Researcher: The target is an SGNH/GDSL hydrolase family protein from the Burkholderia cepacia complex. The site is a patch of loops and neighbouring helices.

Target sequence: MKKILLLASTLIASPAFAALPDCYIYGDSIAQGVSQYLPHCRSNTQVGISSKGAMDKFGFETKAKEKAVIVSLGSNDSNPKQTVSILRDIITRAHASGAQKVFLILPAEQGRHDTIKKSLEGRATLLPIRKLSTDNIHPTEKGYQDLANQVKKS

Starting minibinder: QDYAGLSPKERRLAELKAELEEILRQASEVWEEQVAAGGNDEALEAEIQRLIAEAGRVFDEIEAVEQ

Co-folded model of the target and the binder:
């Protein structure tokens, strides 16, 4: 597990632009990294959060205009059966609330990658991490940009 | 393991990253054992939790050294 402090700009311009987001980013530090490259998406992210932790802390609810949901979870989980069950529940809730596209970022760690891929392919659009940092957990900055670009192009 | 020409800081970072890589390898192995056990083995679950905590500690130390 990587606890990246993404040093987001601490000087946020105050003018609020009231465009409703059409995307929702949900999950752990990898989701948080992607959110820096999709800044208009609504997000619920926390470094080090497990799938159960995310559901306990944030719940899961999309808003009517959010047609895309982007999820990264599993890297901090300790029970594969629970991981699959929660991710399936999230995907089901997203589609039931009107999401047209659900993206699921596959953890880089092989066991979690394979568990999630086998269990959830066909239920969501699976995004592998293609540019991995030297910690073998997190994308590089170009890896985060790549994931965000895959979402934008869909 | 080629540390030739590395400063003490660079050597420490390389050692920490190697430690993290080994922790992650072990975590993957235990996860696959838990998959084979159907997610029902409490000892394997506890071991995965321990490895996650250990990885977090090593990651925090890497960040501290990089500062």
């Amino acid at each position: 597990m990587k606890k990246i402090l993404l040093l987001a700009s601490t000087l946020i311009a105050s003018p609020a632009f009231a465009a409703l987001p059409d995307c929702y980013i949900y999950g752990d530090s990898i989701a948080q990294g992607v959110s820096q490259y999709l800044p208009h998406c609504r997000s619920n992210t926390q470094v080090g959060i497990s799938s159960k932790g995310a559901m306990d802390k944030f719940g899961f609810e999309t808003k009517a205009k959010e047609k895309a949901v982007i999820v990264s979870l599993g890297s901090n989980d300790s029970n594969p059966k629970q991981t699959v069950s929660i991710l399936r529940d999230i995907i089901t809730r997203a589609h039931a609330s009107g999401a047209q596209k659900v993206f699921l970022i596959l953890p880089a760690e092989q066991g979690r990658h394979d568990t999630i891929k086998k269990s959830l392919e066909g239920r969501a659009t699976l995004l592998p991490i293609r540019k991995l940092s030297t910690d073998n957990i997190h994308p590089t900055e170009k890896g985060y940009q790549d994931l965000a670009n895959q979402v934008k192009k869909s | 393991q080629d540390y030739a020409g590395l400063s003490p800081k660079e050597r420490r970072l390389a050692e920490l990253k190697a430690e993290l890589e080994e922790i992650l390898r072990q975590a993957s192995e235990v996860w696959e054992e838990q998959v084979a056990a159907g997610g029902n083995d409490e000892a394997l679950e506890a071991e995965i939790q321990r490895l996650i905590a250990e990885a977090g500690r090593v990651f925090d130390e890497i960040e501290a050294v990089e500062q």

Modeller: All structures and binding effects here are computed, not measured, and may be mistaken. Each variant is compared with the parent, the best design so far. Substituted residues are the binder's, and the partners they touch are the target's.

Researcher: What do Ser28→Asp and Asp60→Gln do? Ser28, in the first helix, hydrogen-bonds to Glu109 and the Gly111 backbone; Asp60 has no steady partner.

Modeller: The variant comes out behind in the prediction. The binder sits differently, with Asp28 salt-bridging to Arg88 and Gln60 still free. Repulsion from Glu109 might contribute, though neither substitution is isolated.

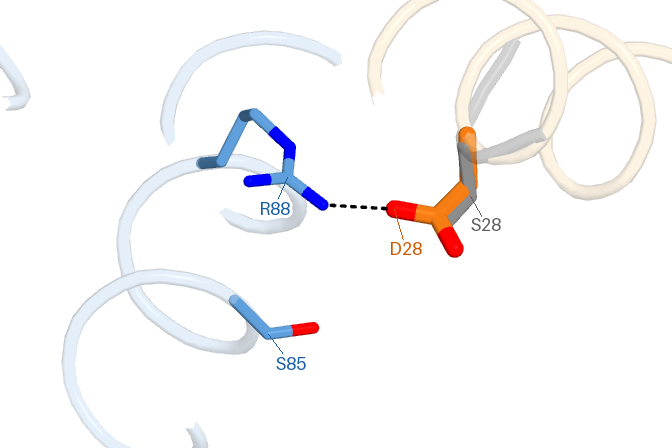
Ser28→Asp near target Ser85 and Arg88, with the old binder overlaid on the new pose (old side chain gray, new orange, target blue). Here and below, any dashes link polar atoms that lie close in one sampled model; the text counts only contacts that most of the models share.

Researcher: And Leu20→Lys, Trp31→His and Asn40→Gln? Leu20 rests against Asp135, and loop residue Asn40 hydrogen-bonds to Lys81. Trp31 lies against Asp77 through Pro80 and Arg112, and hydrogen-bonds to Thr115 and the Gly111 backbone.

Modeller: The modelled interaction gets much weaker, with no reliable pose. Histidine probably cannot cover tryptophan's broad footprint, though the other substitutions may matter too.

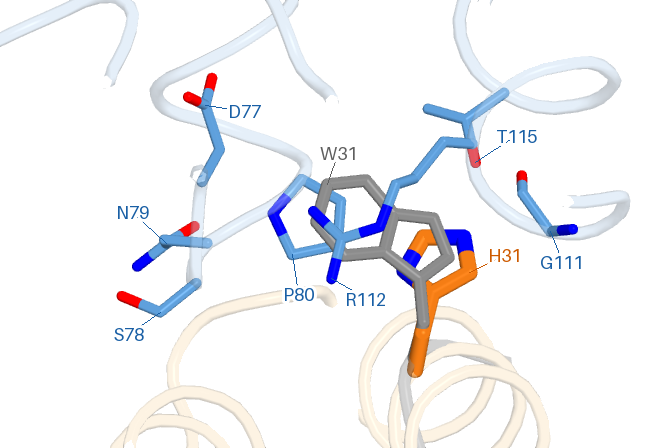
Trp31→His in the parent's pose, near target Pro80, Gly111 and Thr115.

Researcher: What about Leu24→Lys, Ile48→Asn and Phe59→Asp? Leu24 touches Ile137. In the second helix, Ile48 touches Ser78, while Phe59 has no steady partner.

Modeller: They are predicted to be strongly deleterious, leaving the placement uncertain. Three hydrophobic side chains turn polar, which could harm both the interface and the binder's own packing.

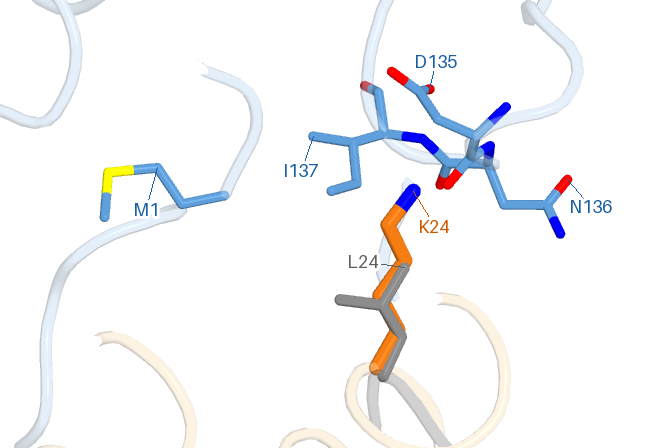
Leu24→Lys in the parent's pose, near target Asp135 and Ile137.

Researcher: Glu45→Leu with Gly56→Glu? Both are in the second helix, where Glu45 hydrogen-bonds to Ser78 and Gly56 has no lasting contact.

Modeller: This variant falls far behind in the prediction and finds no dependable pose. Leucine cannot make that hydrogen bond, but crowding where glycine was is also possible.

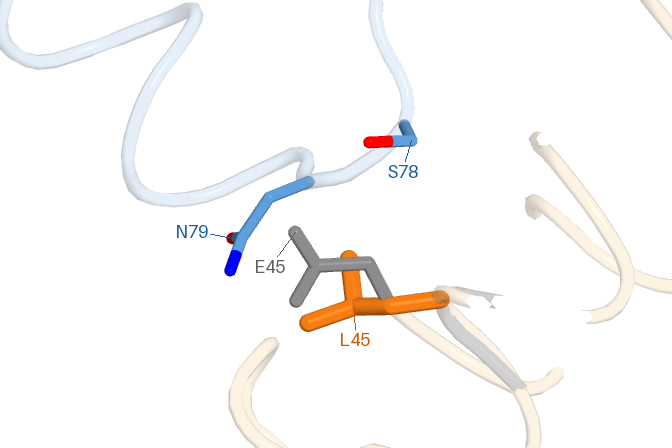
Glu45→Leu in the parent's pose, near target Ser78 and Asn79.

Researcher: How about Glu45→Lys and Ile48→His, at two positions touching Ser78?

Modeller: The modelled interaction gets far weaker, and docking is uncertain. A reversed charge and a rigid ring may fit poorly together against this loop.

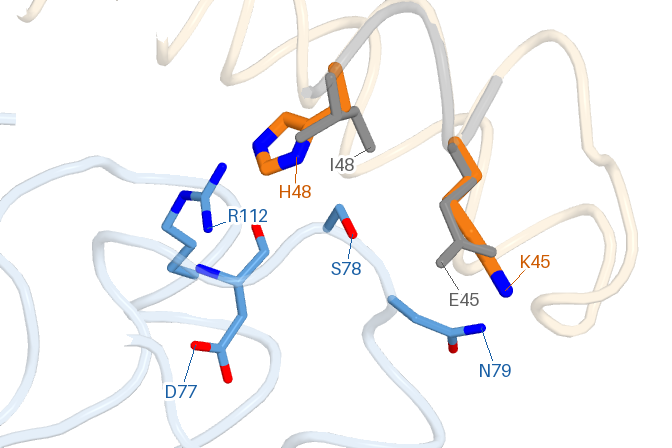
Ile48→His and Glu45→Lys in the parent's pose, near target Ser78 and Arg112.

Researcher: Ser28→Leu with Ile52→Val? Ser28 bonds to Glu109 and Gly111, and Ile52 leans on Asn76.

Modeller: The pair is predicted to be highly deleterious, with no settled pose. Leucine offers no side-chain hydrogen bond, and valine may fall short of Asn76.

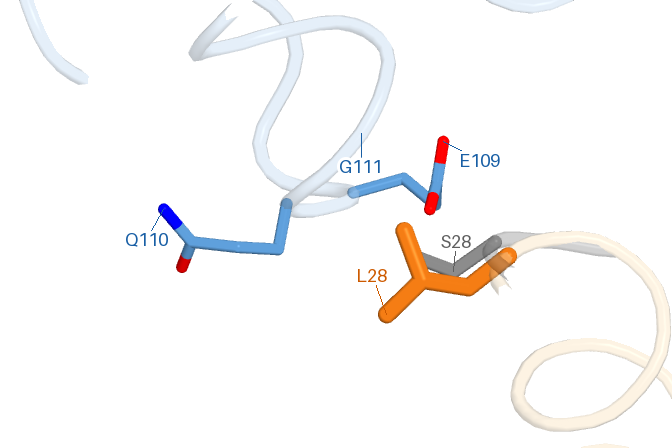
Ser28→Leu in the parent's pose, near target Glu109 and Gly111.

Researcher: Gln34→Tyr, Asn40→Glu and Ile52→Leu? The old residues meet Pro80, Lys81 and Asn76, respectively.

Modeller: They come out far behind in the prediction, without a credible pose. Tyrosine's bulk or leucine's different branching might disturb the fit, but the contacts don't settle it.

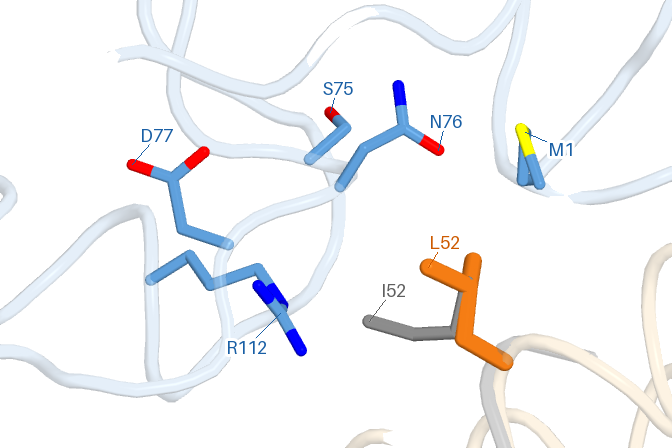
Ile52→Leu in the parent's pose, near target Asn76 and Asp77.

Researcher: Lys17→Leu, Asn40→Asp and Ile48→Val? Lys17 hydrogen-bonds to Thr134 and Asn40 to Lys81, while Ile48 touches Ser78.

Modeller: The modelled interaction gets stronger, and this becomes the parent. Leu17 lies against Thr134 and Asp135, Asp40 salt-bridges to Lys81, and Val48 still touches Ser78. Binder Gln34 gains a hydrogen bond to the Ser78 backbone, and Glu45 shifts its bond from Ser78 to Asn79, which loses its bond to binder Gly39. The charge pairing and new packing plausibly help, but the credit is shared.

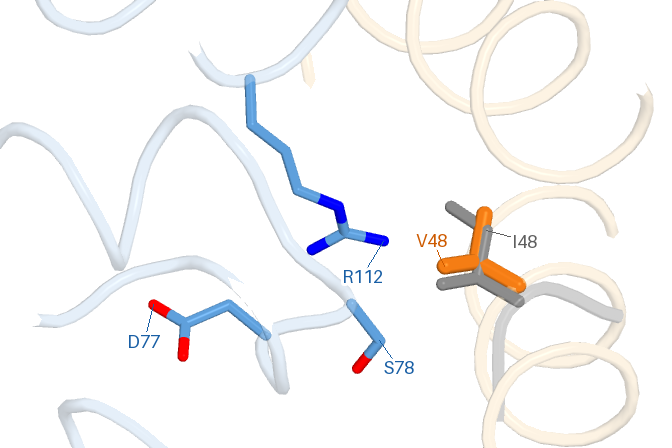
Ile48→Val near target Asp77, Ser78 and Arg112.

Researcher: Glu45→Tyr with Ile52→Arg? Glu45 now touches Ser78 and Asn79, and Ile52 touches Asn76 and Asp77.

Modeller: The predicted effect is strongly deleterious, and no pose is trustworthy. Although arginine could pair with Asp77, it may be too long for the space, and it is close to the target's Arg112.

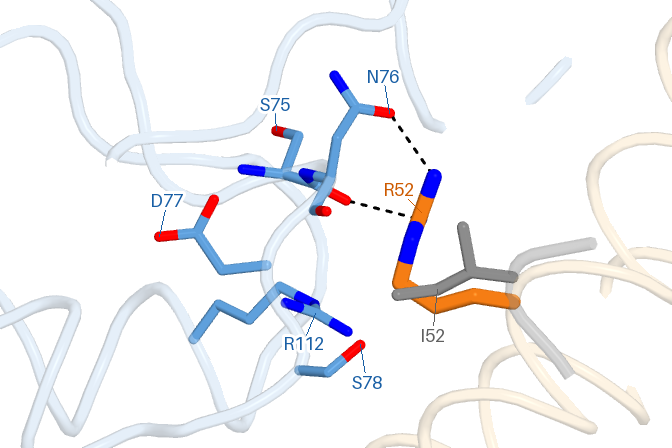
Ile52→Arg near target Asn76, Asp77 and Arg112.

Researcher: Leu24→Phe, Ser28→Lys and Gly39→Asn? Leu24 touches Ile137, Ser28 bonds to Glu109 and Gly111, and Gly39, in the loop, grazes Asn79 and Lys81.

Modeller: The modelled interaction gets much weaker, with no clear placement. All three add bulk, so crowding may outweigh any attraction between lysine and Glu109.

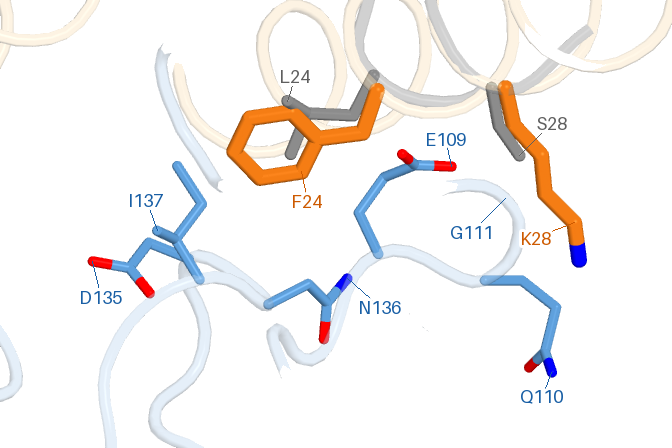
Leu24→Phe and Ser28→Lys in the parent's pose, near target Glu109 and Ile137.

Researcher: Ala4→Ser and Glu32→Val? Ala4 has no steady partner, while Glu32 touches Gly111 and sits close to Asp114.

Modeller: This variant comes out ahead in the prediction and is the new parent. Ser4 stays free, and Val32 only brushes Gly111. Removing a negative charge beside Asp114 is the likeliest reason, though that substitution isn't isolated.

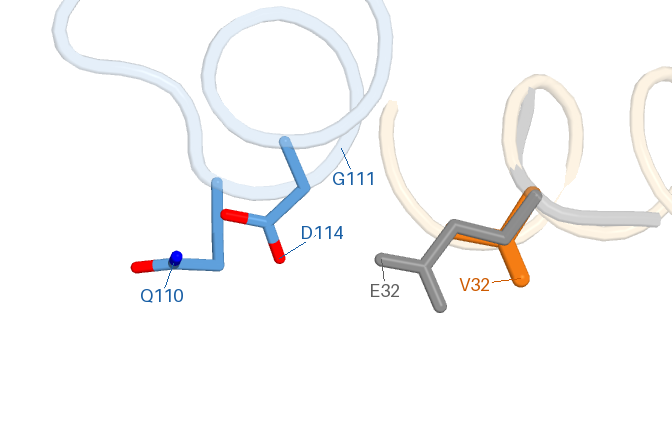
Glu32→Val near target Gly111 and Asp114.

Researcher: Trp31→Arg with Val48→His? Trp31 spans the stretch from Pro80 to Thr115, and Val48 touches Ser78.

Modeller: They are predicted to be severely deleterious, with no convincing pose. Arginine would replace a broad ring with positive charge beside Arg112, and histidine may also fit badly.

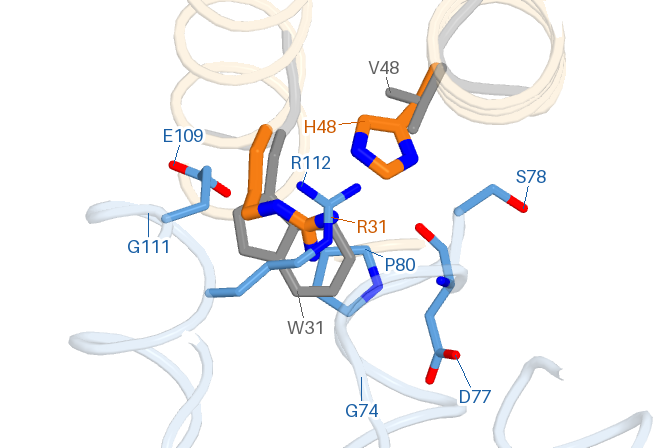
Trp31→Arg and Val48→His in the parent's pose, near target Ser78, Pro80 and Arg112.

Researcher: Ser28→Asp with Val48→Ala? Ser28 still bonds to Glu109 and Gly111, and Val48 meets Ser78.

Modeller: The pair is predicted to be beneficial, and both carry forward. Asp28 keeps only the Gly111 backbone bond, and Ala48 still touches Ser78. Binder Phe59 gains Ile137, while Trp31 leaves Ser78 and Asn79, and Gln49 loses its bond to Ser78. Alanine may let the helices settle differently. Asp28 came out behind in the earlier prediction, so its effect seems to depend on the surrounding sequence.

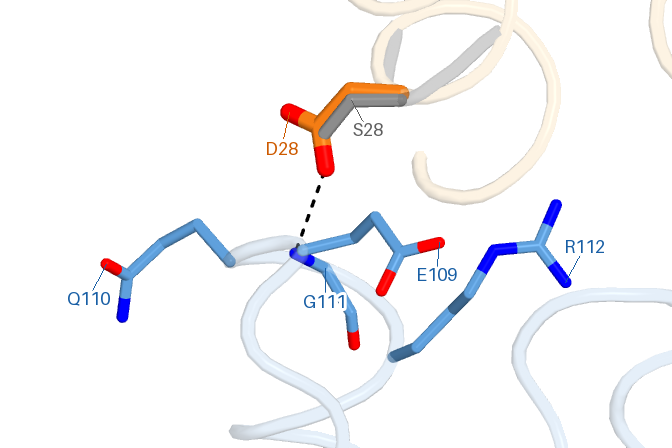
Ser28→Asp near target Glu109, Gly111 and Arg112.

Researcher: Leu20→Arg, Ala27→Glu and Trp31→Met? Leu20 touches Asp135, Ala27 grazes Arg112, and Trp31 keeps its Gly111 and Thr115 bonds.

Modeller: The variant lands far behind in the prediction, its placement unresolved. The possible new salt bridges apparently don't compensate, perhaps because methionine lacks tryptophan's ring and hydrogen-bond donor.

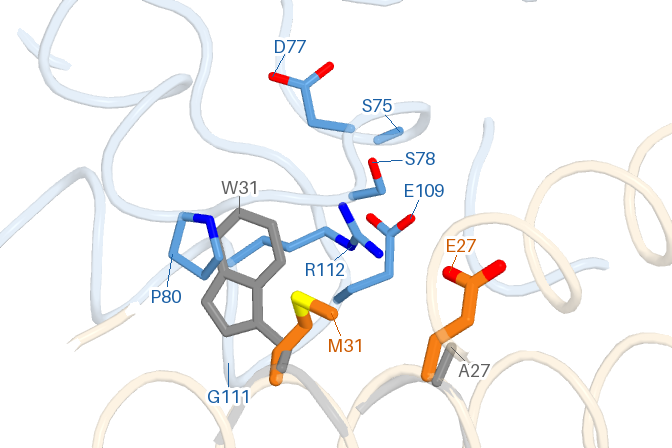
Trp31→Met and Ala27→Glu in the parent's pose, near target Pro80, Gly111 and Arg112.

Researcher: Glu45→Phe with Ala48→Gln? Both old residues touch Ser78, and Glu45 also bonds to Asn79.

Modeller: The predicted effect is about neutral, so the parent stays. Phe45 lies against Ser78 and Asn79, and Gln48 touches Ser78. Packing may offset the lost hydrogen bond; evidently position 45 need not be acidic, nor position 48 small.

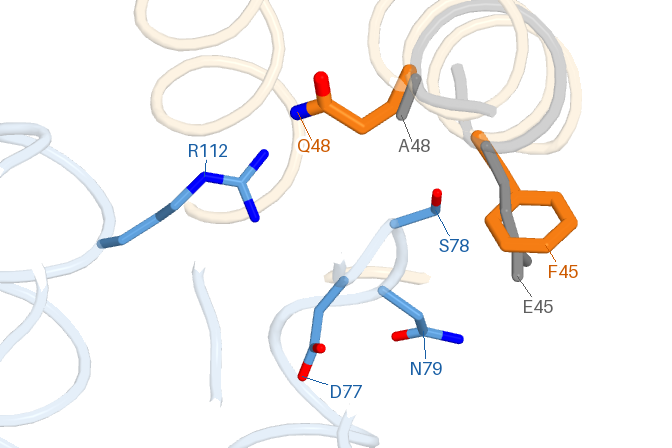
Glu45→Phe and Ala48→Gln near target Ser78 and Asn79.

Researcher: Leu17→His, Val32→Ser and Glu45→Tyr? Leu17 touches Thr134 and Asp135, Val32 brushes Gly111, and Glu45 meets Ser78 and Asn79.

Modeller: The modelled interaction gets far weaker, leaving no dependable pose. Losing leucine's packing may matter. Both Tyr45 variants fare badly, unlike the Phe45 one, and the contacts don't explain why.

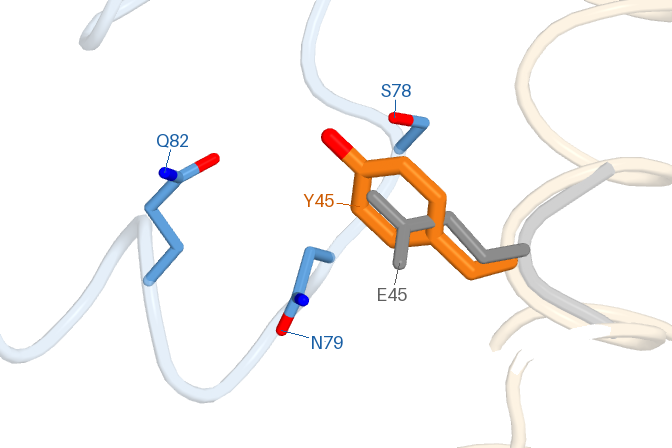
Glu45→Tyr in the parent's pose, near target Ser78, Asn79 and Gln82.

Researcher: Ala27→Met with Trp31→Phe? Ala27 skims Arg112, and Trp31 bonds to Gly111 and Thr115.

Modeller: The pair is predicted to be strongly deleterious, and docking is uncertain. Phenylalanine is aromatic but lacks the indole NH, and methionine may crowd Arg112.

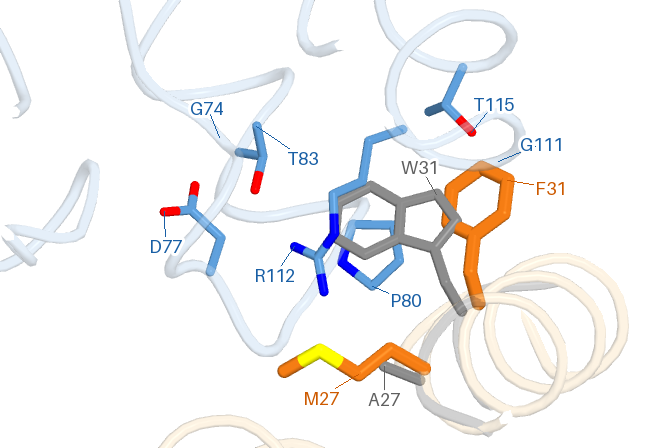
Trp31→Phe and Ala27→Met in the parent's pose, near target Gly111, Arg112 and Thr115.

Researcher: Leu17→Ile, Asp28→Glu and Trp31→Tyr? Leu17 rests on Thr134 and Asp135, while Asp28 and Trp31 both bond to the Gly111 backbone.

Modeller: These come out far behind in the prediction, without a reliable pose. Each keeps similar chemistry but alters shape or reach, suggesting that geometry matters here.

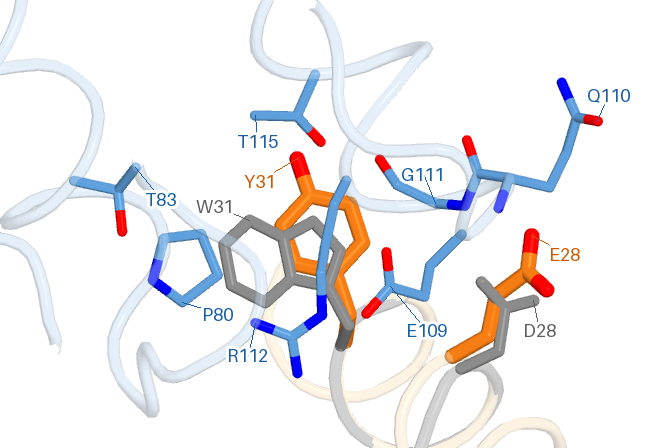
Trp31→Tyr and Asp28→Glu in the parent's pose, near target Glu109, Gly111 and Thr115.

Researcher: Which design is best overall?

Modeller: The one carrying Ala4→Ser, Lys17→Leu, Ser28→Asp, Glu32→Val, Asn40→Asp and Ile48→Ala. It comes out far ahead of the start in the prediction, with a confidently modelled interface.

Final sequence: QDYSGLSPKERRLAELLAELEEILRQADEVWVEQVAAGGDDEALEAEAQRLIAEAGRVFDEIEAVEQ

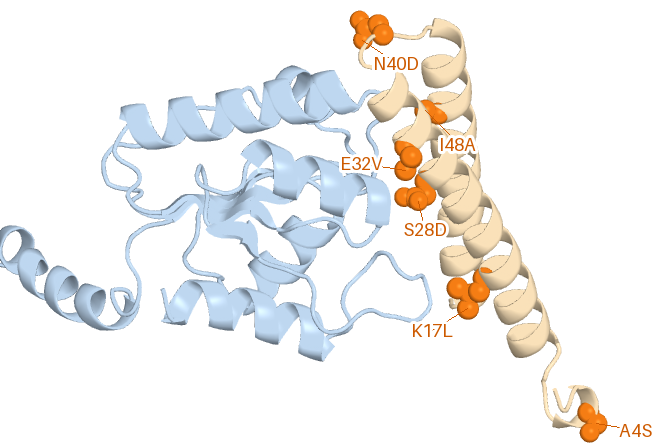
The final complex, with the target pale blue, the binder pale orange and the changed side chains as orange spheres.

Researcher: What does this target want from a binder?

Modeller: The predictions favor Trp31 as the anchor, packed among the target's Pro80, Thr83 and Arg112 and bonded to Gly111 and Thr115. Every variant replacing it fares far worse, although each carries other substitutions.

They also favor hydrophobic Leu17, Leu20, Leu24 and Phe59 along the target's Thr134 to His138 loop, Ile52 against Asn76, and Gln34 and Val35 against Pro80. Position 28 suits a short polar side chain near the Gly111 backbone, and position 32 an uncharged one such as valine near Asp114. Beside Ser78, alanine at 48 with glutamate at 45 does well, with some room for alternatives. Asp40 can pair with Lys81, though that bridge is not among the final contacts.

The predictions argue against charges in place of the packing hydrophobic residues, longer side chains at 27 or 28, histidine at 48 and tyrosine at 45, with the caution that none of these appears alone.